The target is an ASCH domain-containing protein from Streptosporangiaceae.

Target sequence: MRMLTVRQPWAALIVAGIKDVENRPWTTRYRGGLLIHAGRKTDAEGFELMEQLGVALEGPLLHGVILGSVNLTDIRRDSPSPWARLGENHWLLADAQPAVRPMTAIGALGLRPAPAGWEQAFAA

The site consists mostly of loops. One target loop presents P25, W26 and T27, and another presents L109 and G110, together offering nonpolar surface and backbone groups available for hydrogen bonds. Positive charge comes from the target's R2, R7, R29, R40, K41 and R112.

The binder is a 76-residue miniprotein that meets this site with helices 2 and 3.

Starting binder sequence: SEKELVRKAMKKVYKKHAKKVKDPEIQKSMKAYYLDQLKEVLDELEETGDLEGVIKKNRKDFDESFKYFIIDIVGQ

A model of the two together, with the target as the first chain:
């Protein structure tokens, strides 16, 4: 299990299963479970693209927490997803699972090991 | 400038790890990784104005991030 820190509203869109691609200019060989950590920052482009695509999120956007998990299935440069940016690596995300109880976690640069106790965010 | 001090500090960490990688495709991805992470650090400097705090925090975080980047590339 790894963790990736993502700006809002992108993090919430991923965990909701709406955004099926994460864009990064770099790649990794890691595949498998990926915790989505909502960072402190927001990205106005996310709200603009939501409007263009006619999508909405319910409730307030959380920050500084693990919002949920996905499965990182592949990394490609040719995804047809409306969430894919031309010229970046397209991290293909599946099996989005919202946390039952979002967990406070410190954001970090890059792809990181999951923090100790992360499983509790998904326990009933 | 403060930005140049940050770039110098982060580049030192990057170069320390870059020595470990010989494959040109991995080197290219590692450079893209460095520049992407550096952008986040420079944005933090611009937002906070705390040069010493940004360097101290992010030198450690950069070093850790590169260790895991290499493990995920090399460990396969």
């Amino acid at each position: 299990m790894r963790m990736l820190t993502v700006r809002q509203p992108w993090a919430a869109l991923i965990v909701a299963g709406i955004k099926d691609v994460e864009n990064r200019p770099w790649t990794t060989r890691y595949r498998g479970g990926l915790l989505i950590h909502a960072g402190r920052k927001t990205d106005a482009e996310g709200f603009e693209l939501m409007e263009q695509l006619g999508v909405a999120l319910e409730g307030p956007l959380l920050h500084g927490v693990i919002l949920g998990s996905v499965n990182l299935t592949d990394i490609r440069r040719d995804s047809p997803s409306p969430w894919a940016r031309l010229g970046e690596n397209h991290w293909l995300l599946a099996d989005a699972q919202p946390a039952v109880r979002p967990m406070t976690a410190i954001g970090a640069l890059g792809l990181r090991p999951a923090p100790a106790g992360w499983e509790q965010a998904f326990a009933a | 400038s403060e930005k140049e001090l940050v770039r110098k500090a982060m580049k030192k960490v990057y170069k320390k790890h870059a020595k470990k990688v010989k494959d040109p495709e991995i080197q290219k991805s590692m450079k893209a990784y460095y520049l992407d992470q550096l952008k986040e650090v420079l944005d933090e400097l611009e937002e906070t104005g705390d040069l010493e705090g940004v360097i101290k925090k992010n030198r450690k975080d950069f070093d850790e991030s590169f260790k895991y980047f290499i493990i995920d590339i090399v460990g396969q």

Every structure and binding effect described here is a computational prediction, with no measurement behind it. Each step makes one or two replacements in the running best, initially the starting binder, and they carry forward only if the prediction improves.

## Step 1: D61F and E64D

Assuming the binder acquires D61F and E64D in helix 3, the complex is predicted to be less stable. Binder D61 forms a salt bridge with target R112 and a hydrogen bond to the backbone of L109, whereas phenylalanine only grazes L109. Position 64 stays marginal. A bulky ring may sit poorly here, but the two effects cannot be separated.

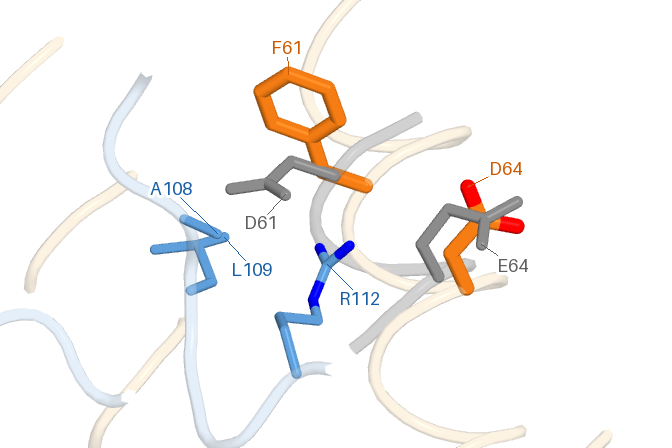
D61F and E64D near target A108, L109 and R112, with old side chains gray, new ones orange and target residues blue. In every panel, a dashed line is a polar contact in that particular model; the description keeps to bonds found in a majority of the models.

## Step 2: D43L and D61E

Under D43L and D61E, predicted affinity holds steady. Leucine at 43, in helix 2, gives up a salt bridge with target R7. The longer glutamate at 61 still pairs with target R112 but leaves L109. The lost contacts appear dispensable.

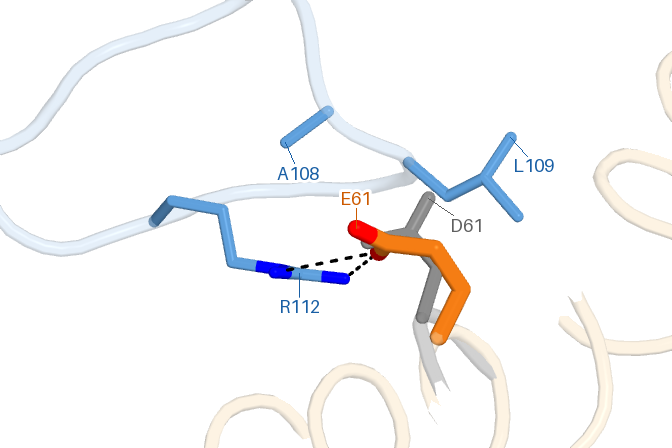
D61E beside target A108, L109 and R112.

## Step 3: D61G

D61G leaves the binder's modelled hold on the target as it was. Glycine has no side chain, so only the hydrogen bond between its backbone and target R112 survives. The setback in step 1 therefore probably reflects what is introduced there more than the loss of aspartate.

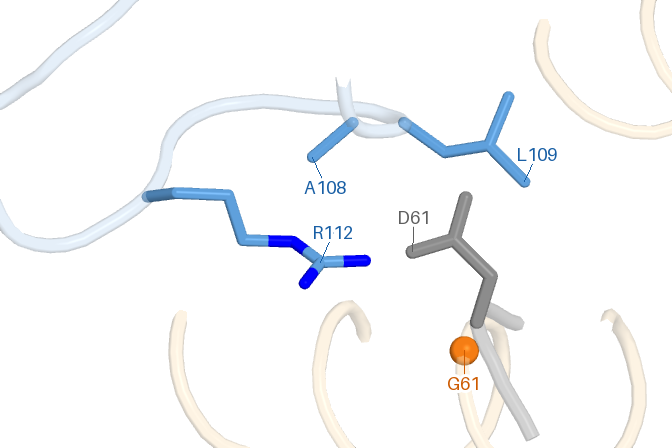
D61G with target A108, L109 and R112.

## Step 4: Y33R and D72H

With Y33R and D72H, the complex is expected to be less stable. In helix 2, arginine lies against target W26 and G110 as tyrosine does, and adds a hydrogen bond to the L111 backbone. In helix 3, histidine loses the aspartate's salt bridge with target R2 and its contact with Y30. Binder F69 also leaves W26. The missing charge pair is a plausible cause, though neither replacement is tested alone.

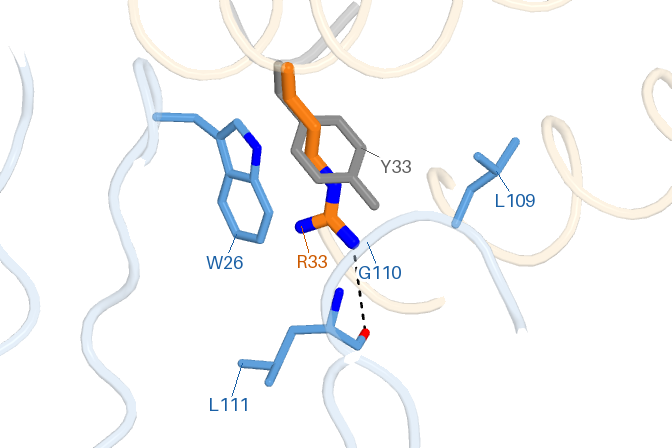
Y33R among target W26, L109, G110 and L111.

## Step 5: E64R

Under E64R, computed affinity stays about level. The binder's glutamate only brushes target R112, and arginine puts a like charge near it. Meanwhile, the backbone of binder V74 gains a hydrogen bond to target R29. Any repulsion seems mild, perhaps because water screens charges at the interface edge.

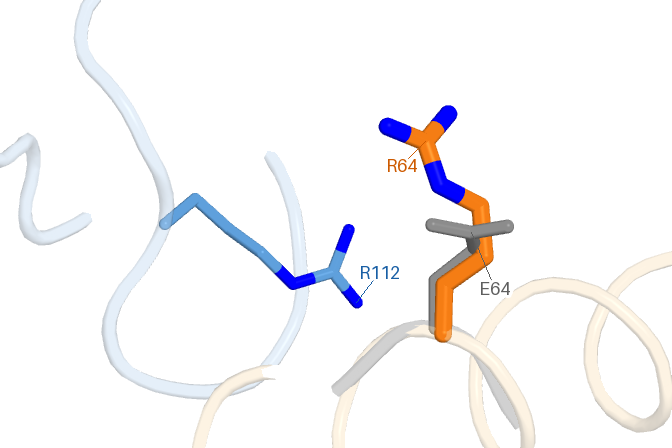
E64R next to target R112.

## Step 6: Q37M and S65Q

Q37M and S65Q leave the predicted hold looser than in the running best. Both positions still touch target L109, but methionine cannot keep Q37's hydrogen bond to the target's G110 backbone. Binder D61 also loses contact with L109, and new salt bridges from binder D43 and E47 do not compensate. The larger glutamine at 65 may crowd this loop, although either replacement could be responsible.

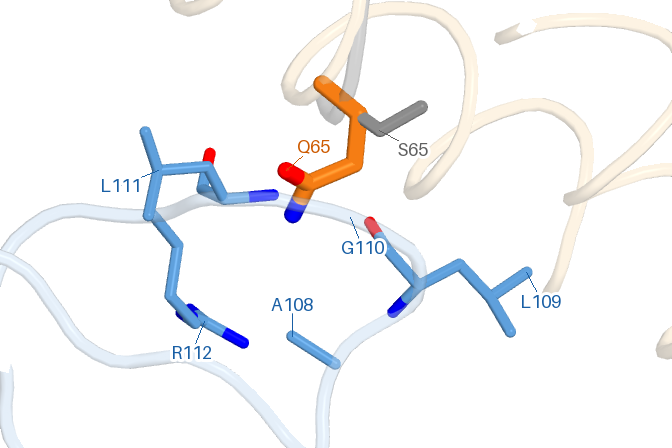
S65Q against the target loop from A108 to R112.

## Step 7: A32W and D43T

If the binder takes on A32W and D43T, the complex is predicted to be far less stable. Beforehand, A32 nestles against target P25 and W26, and D43 pairs with target R7. The variant cannot be placed reliably, so its contacts are unknown. Since step 2 tolerates losing D43, the likelier explanation is that tryptophan cannot fit alanine's space.

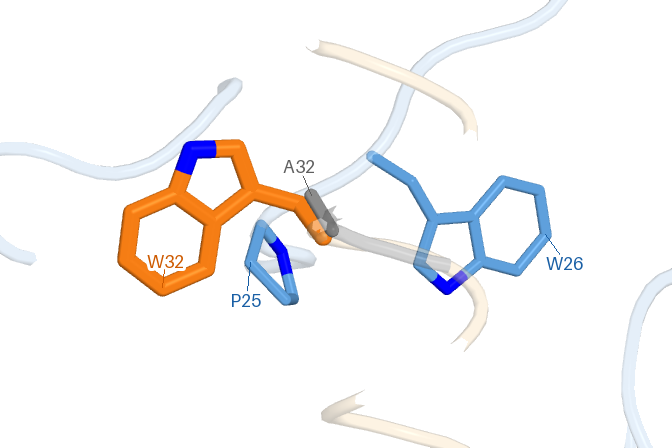
A32W with target P25 and W26.

## Step 8: E40D and E47D

Under E40D and E47D, modelled affinity is essentially unchanged. Both replacements shorten an acid in helix 2. D40 keeps the salt bridge with target R7 but loses K41 and L109, while position 47 goes from skimming K41 to pairing with it. The acids seem able to trade partners.

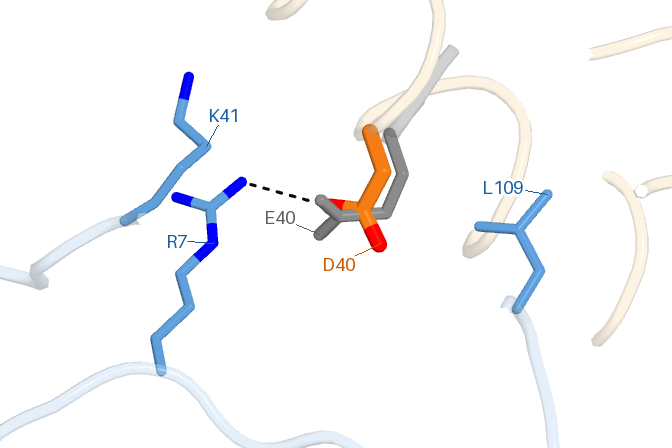
E40D near target R7, K41 and L109.

## Step 9: S29N

S29N makes the predicted hold on the target far tighter. Serine, in helix 2, forms a hydrogen bond to the backbone of target T27. Asparagine keeps it, bonds to the T27 side chain too, and rests against that residue. Its longer reach and an amide that both donates and accepts probably explain the gain. This variant becomes the running best.

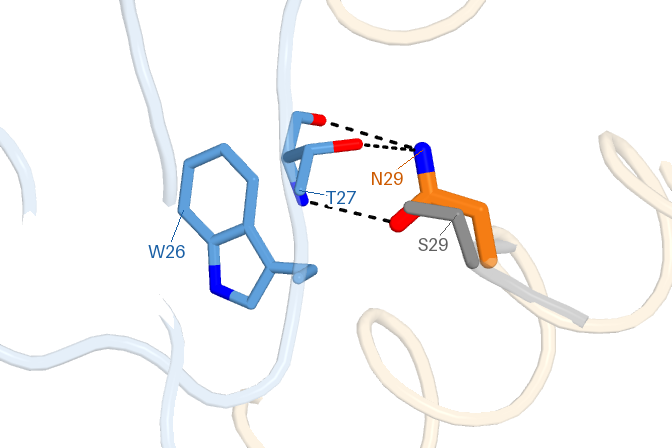
S29N beside target W26 and T27.

## Step 10: N29D and G75K

Assuming the binder acquires N29D and G75K, the computed complex is far less stable. Aspartate still touches target T27 but loses the hydrogen bonds, plausibly because its side chain cannot donate. Lysine, at a binder loop position with no lasting contact before, brings positive charge near target R2. Both may contribute.

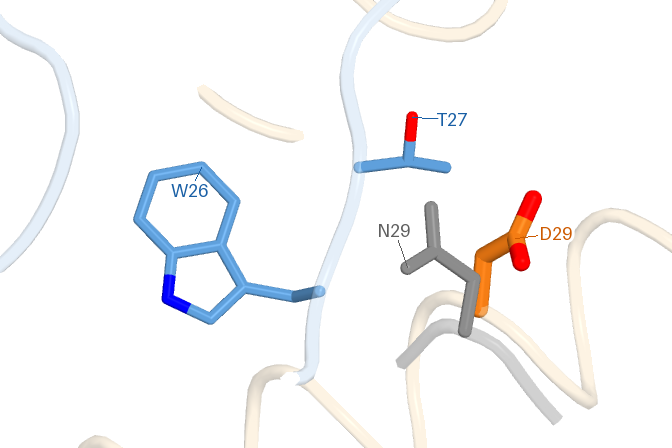
N29D beside target W26 and T27.

## Step 11: S65D

Under S65D, predicted affinity goes down. Aspartate keeps serine's contact with target L109 and adds a salt bridge with R112. However, binder D61 loses its hydrogen bond to the L109 backbone, and binder Q37 shifts its bond from G110 to L109. A charge against leucine, with the neighbors disturbed, may cost more than the salt bridge returns.

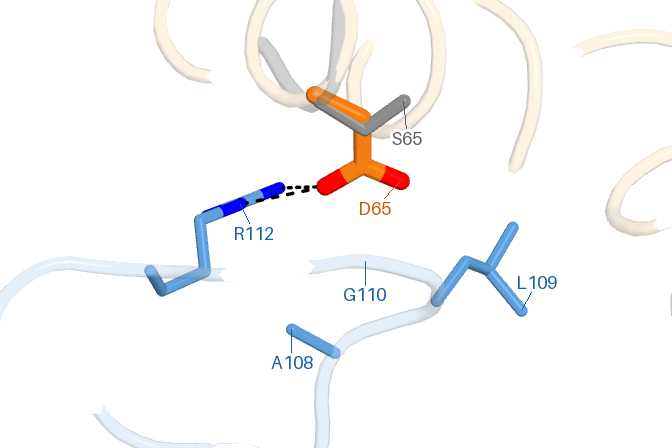
S65D among target A108, L109, G110 and R112.

## Step 12: N29S and Y33F

N29S and Y33F leave the modelled hold looser than in the running best. Serine retains only the bond to the backbone of target T27, while phenylalanine preserves tyrosine's contacts with target W26 and G110. Given step 9, losing asparagine is the probable cause.

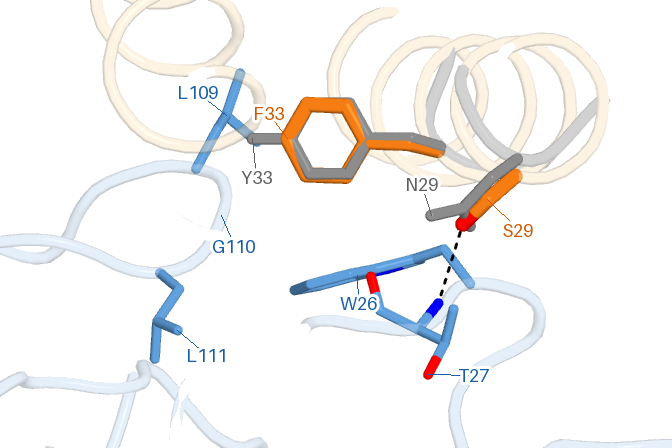
N29S and Y33F near target W26, T27 and G110.

## Step 13: N29Y

With N29Y, the complex is expected to be less stable. Tyrosine leans on target T27 but makes none of asparagine's hydrogen bonds. Contact alone seems insufficient here: the polar group must also lie at a suitable distance.

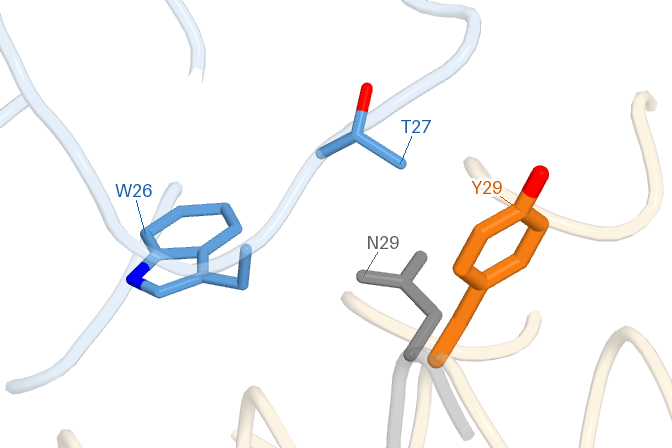
N29Y next to target W26 and T27.

## Step 14: Q37L and F62L

Under Q37L and F62L, computed affinity goes up. L37 trades glutamine's hydrogen bond to target G110 for packing there, and both positions keep touching L109. Binder V41 joins them, and binder Y33 gains a hydrogen bond to the target's L111 backbone. A better nonpolar fit around L109 may explain the result, though neither leucine can be credited alone. Both join N29 in the running best.

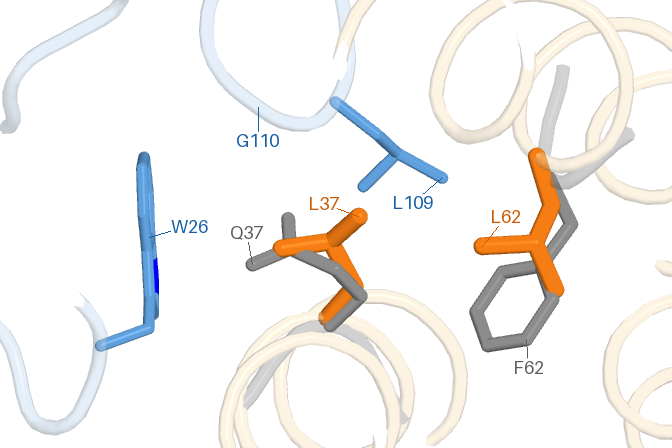
Q37L and F62L with target W26, L109 and G110.

## Step 15: E44M and V74A

E44M and V74A leave the predicted hold much as it was. Binder E44 only skims target K41, and methionine merely adds a faint touch on L109. Alanine drops V74's marginal contact with target R29. Both positions appear peripheral.

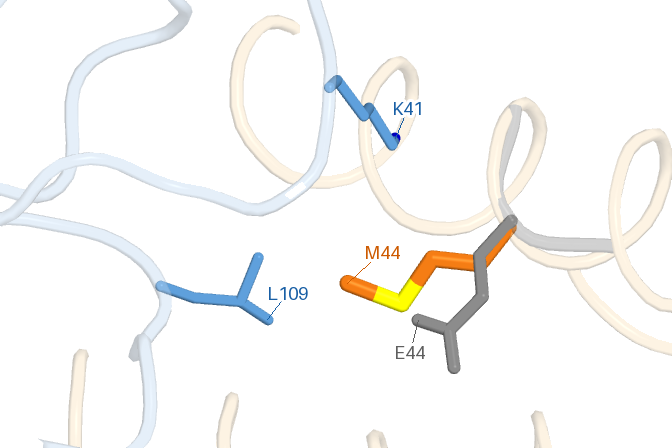
E44M near target K41 and L109.

## Step 16: D36L and D72H

Should the binder acquire D36L and D72H, the complex is predicted to be far less stable. D36, in helix 2, lies against target P25 and W26 and forms a hydrogen bond with W26, whereas leucine keeps only P25. Histidine touches target R2 without the salt bridge. The drop exceeds that in step 4, which shares D72H, hinting that D36 matters, although the backgrounds differ.

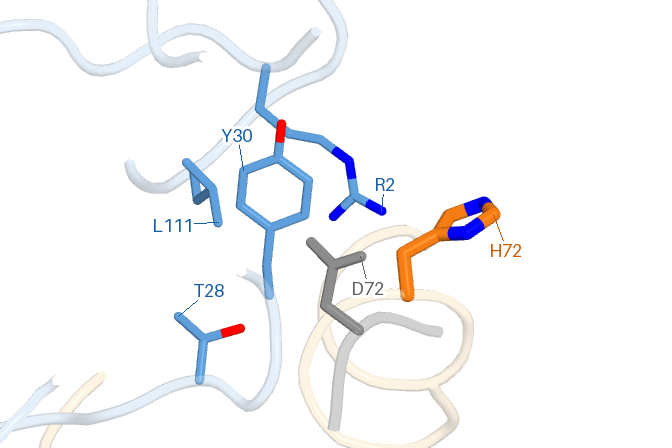
D72H among target R2, T28, Y30 and L111.

## Step 17: S65A and I73N

Under S65A and I73N in helix 3, modelled affinity rises. Alanine stays against target L109, though it gives up the hydrogen bond that serine now makes to its backbone. Asparagine loses isoleucine's contact with target T28, keeps the bond from its own backbone to R29, and adds one to the R29 backbone. A small nonpolar neighbor for L109, the added bond, or both may help. Both replacements enter the running best.

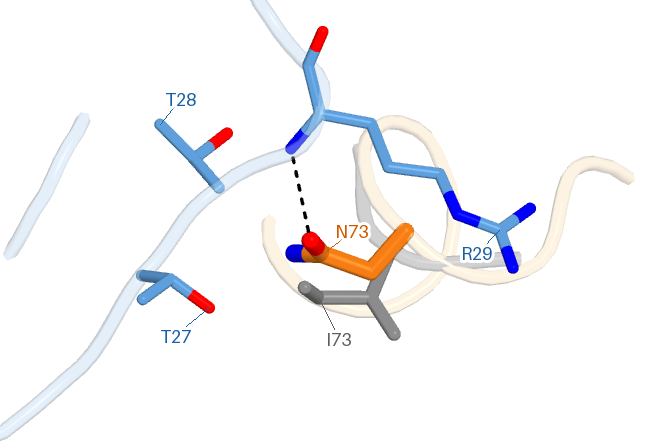
I73N beside target T27, T28 and R29.

## Step 18: Y33F and L37Q

Y33F and L37Q leave the computed hold about where it was. Phenylalanine still covers target W26 and G110 but lacks the hydroxyl that bonds to L111. Glutamine restores the hydrogen bond to the G110 backbone, while binder V41 leaves L109. These changes may offset each other, or each may matter little. Neither is kept.

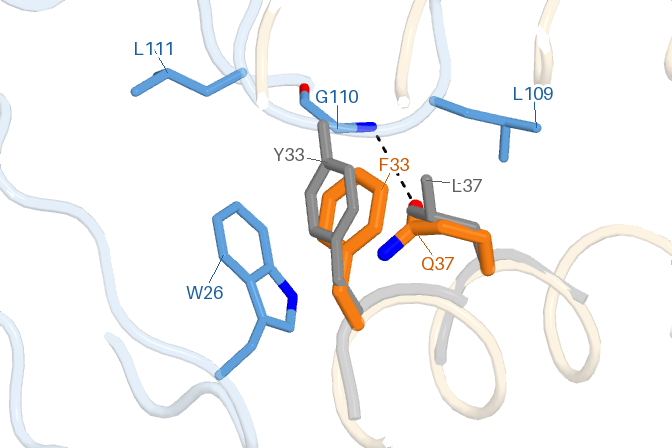
Y33F and L37Q with target W26, L109, G110 and L111.

## What the target wants

The best design overall carries S29N, Q37L, F62L, S65A and I73N. Its interface is confidently modelled, and it is predicted to bind far better than the starting binder.

Final binder sequence: SEKELVRKAMKKVYKKHAKKVKDPEIQKNMKAYYLDLLKEVLDELEETGDLEGVIKKNRKDLDEAFKYFIIDNVGQ

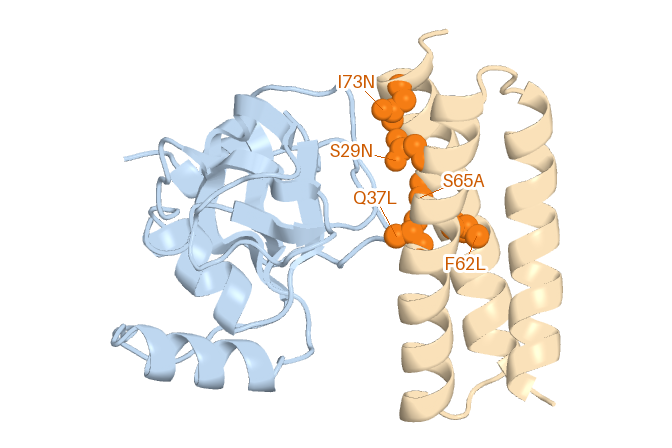
The whole final complex, with the target pale blue, the binder pale orange and side chains that differ from the start as orange spheres.

The predictions most clearly favor asparagine at binder position 29, bonding to both backbone and side chain of target T27. Serine and tyrosine fare worse, as does aspartate in a paired change. Around target P25 and W26, paired changes suggest keeping a small residue at binder position 32, an aromatic ring at 33 and aspartate at 36.

Around target L109, the predictions favor leucines at binder positions 37 and 62 and alanine at 65, although glutamine at 37 is tolerated alongside F33. Further along helix 3, they favor aspartate at 72 facing target R2 and asparagine at 73 facing the R29 backbone. These preferences also rest on replacements made in pairs.

Binder acids at 40, 43, 47 and 61 complement the target's positive charges but allow some variation, as do the peripheral positions 44, 64 and 74. The predictions argue against aspartate at 65 and, with less certain attribution, against large rings at 32 or 61, glutamine at 65, lysine at 75, and removing the acids at 36 and 72.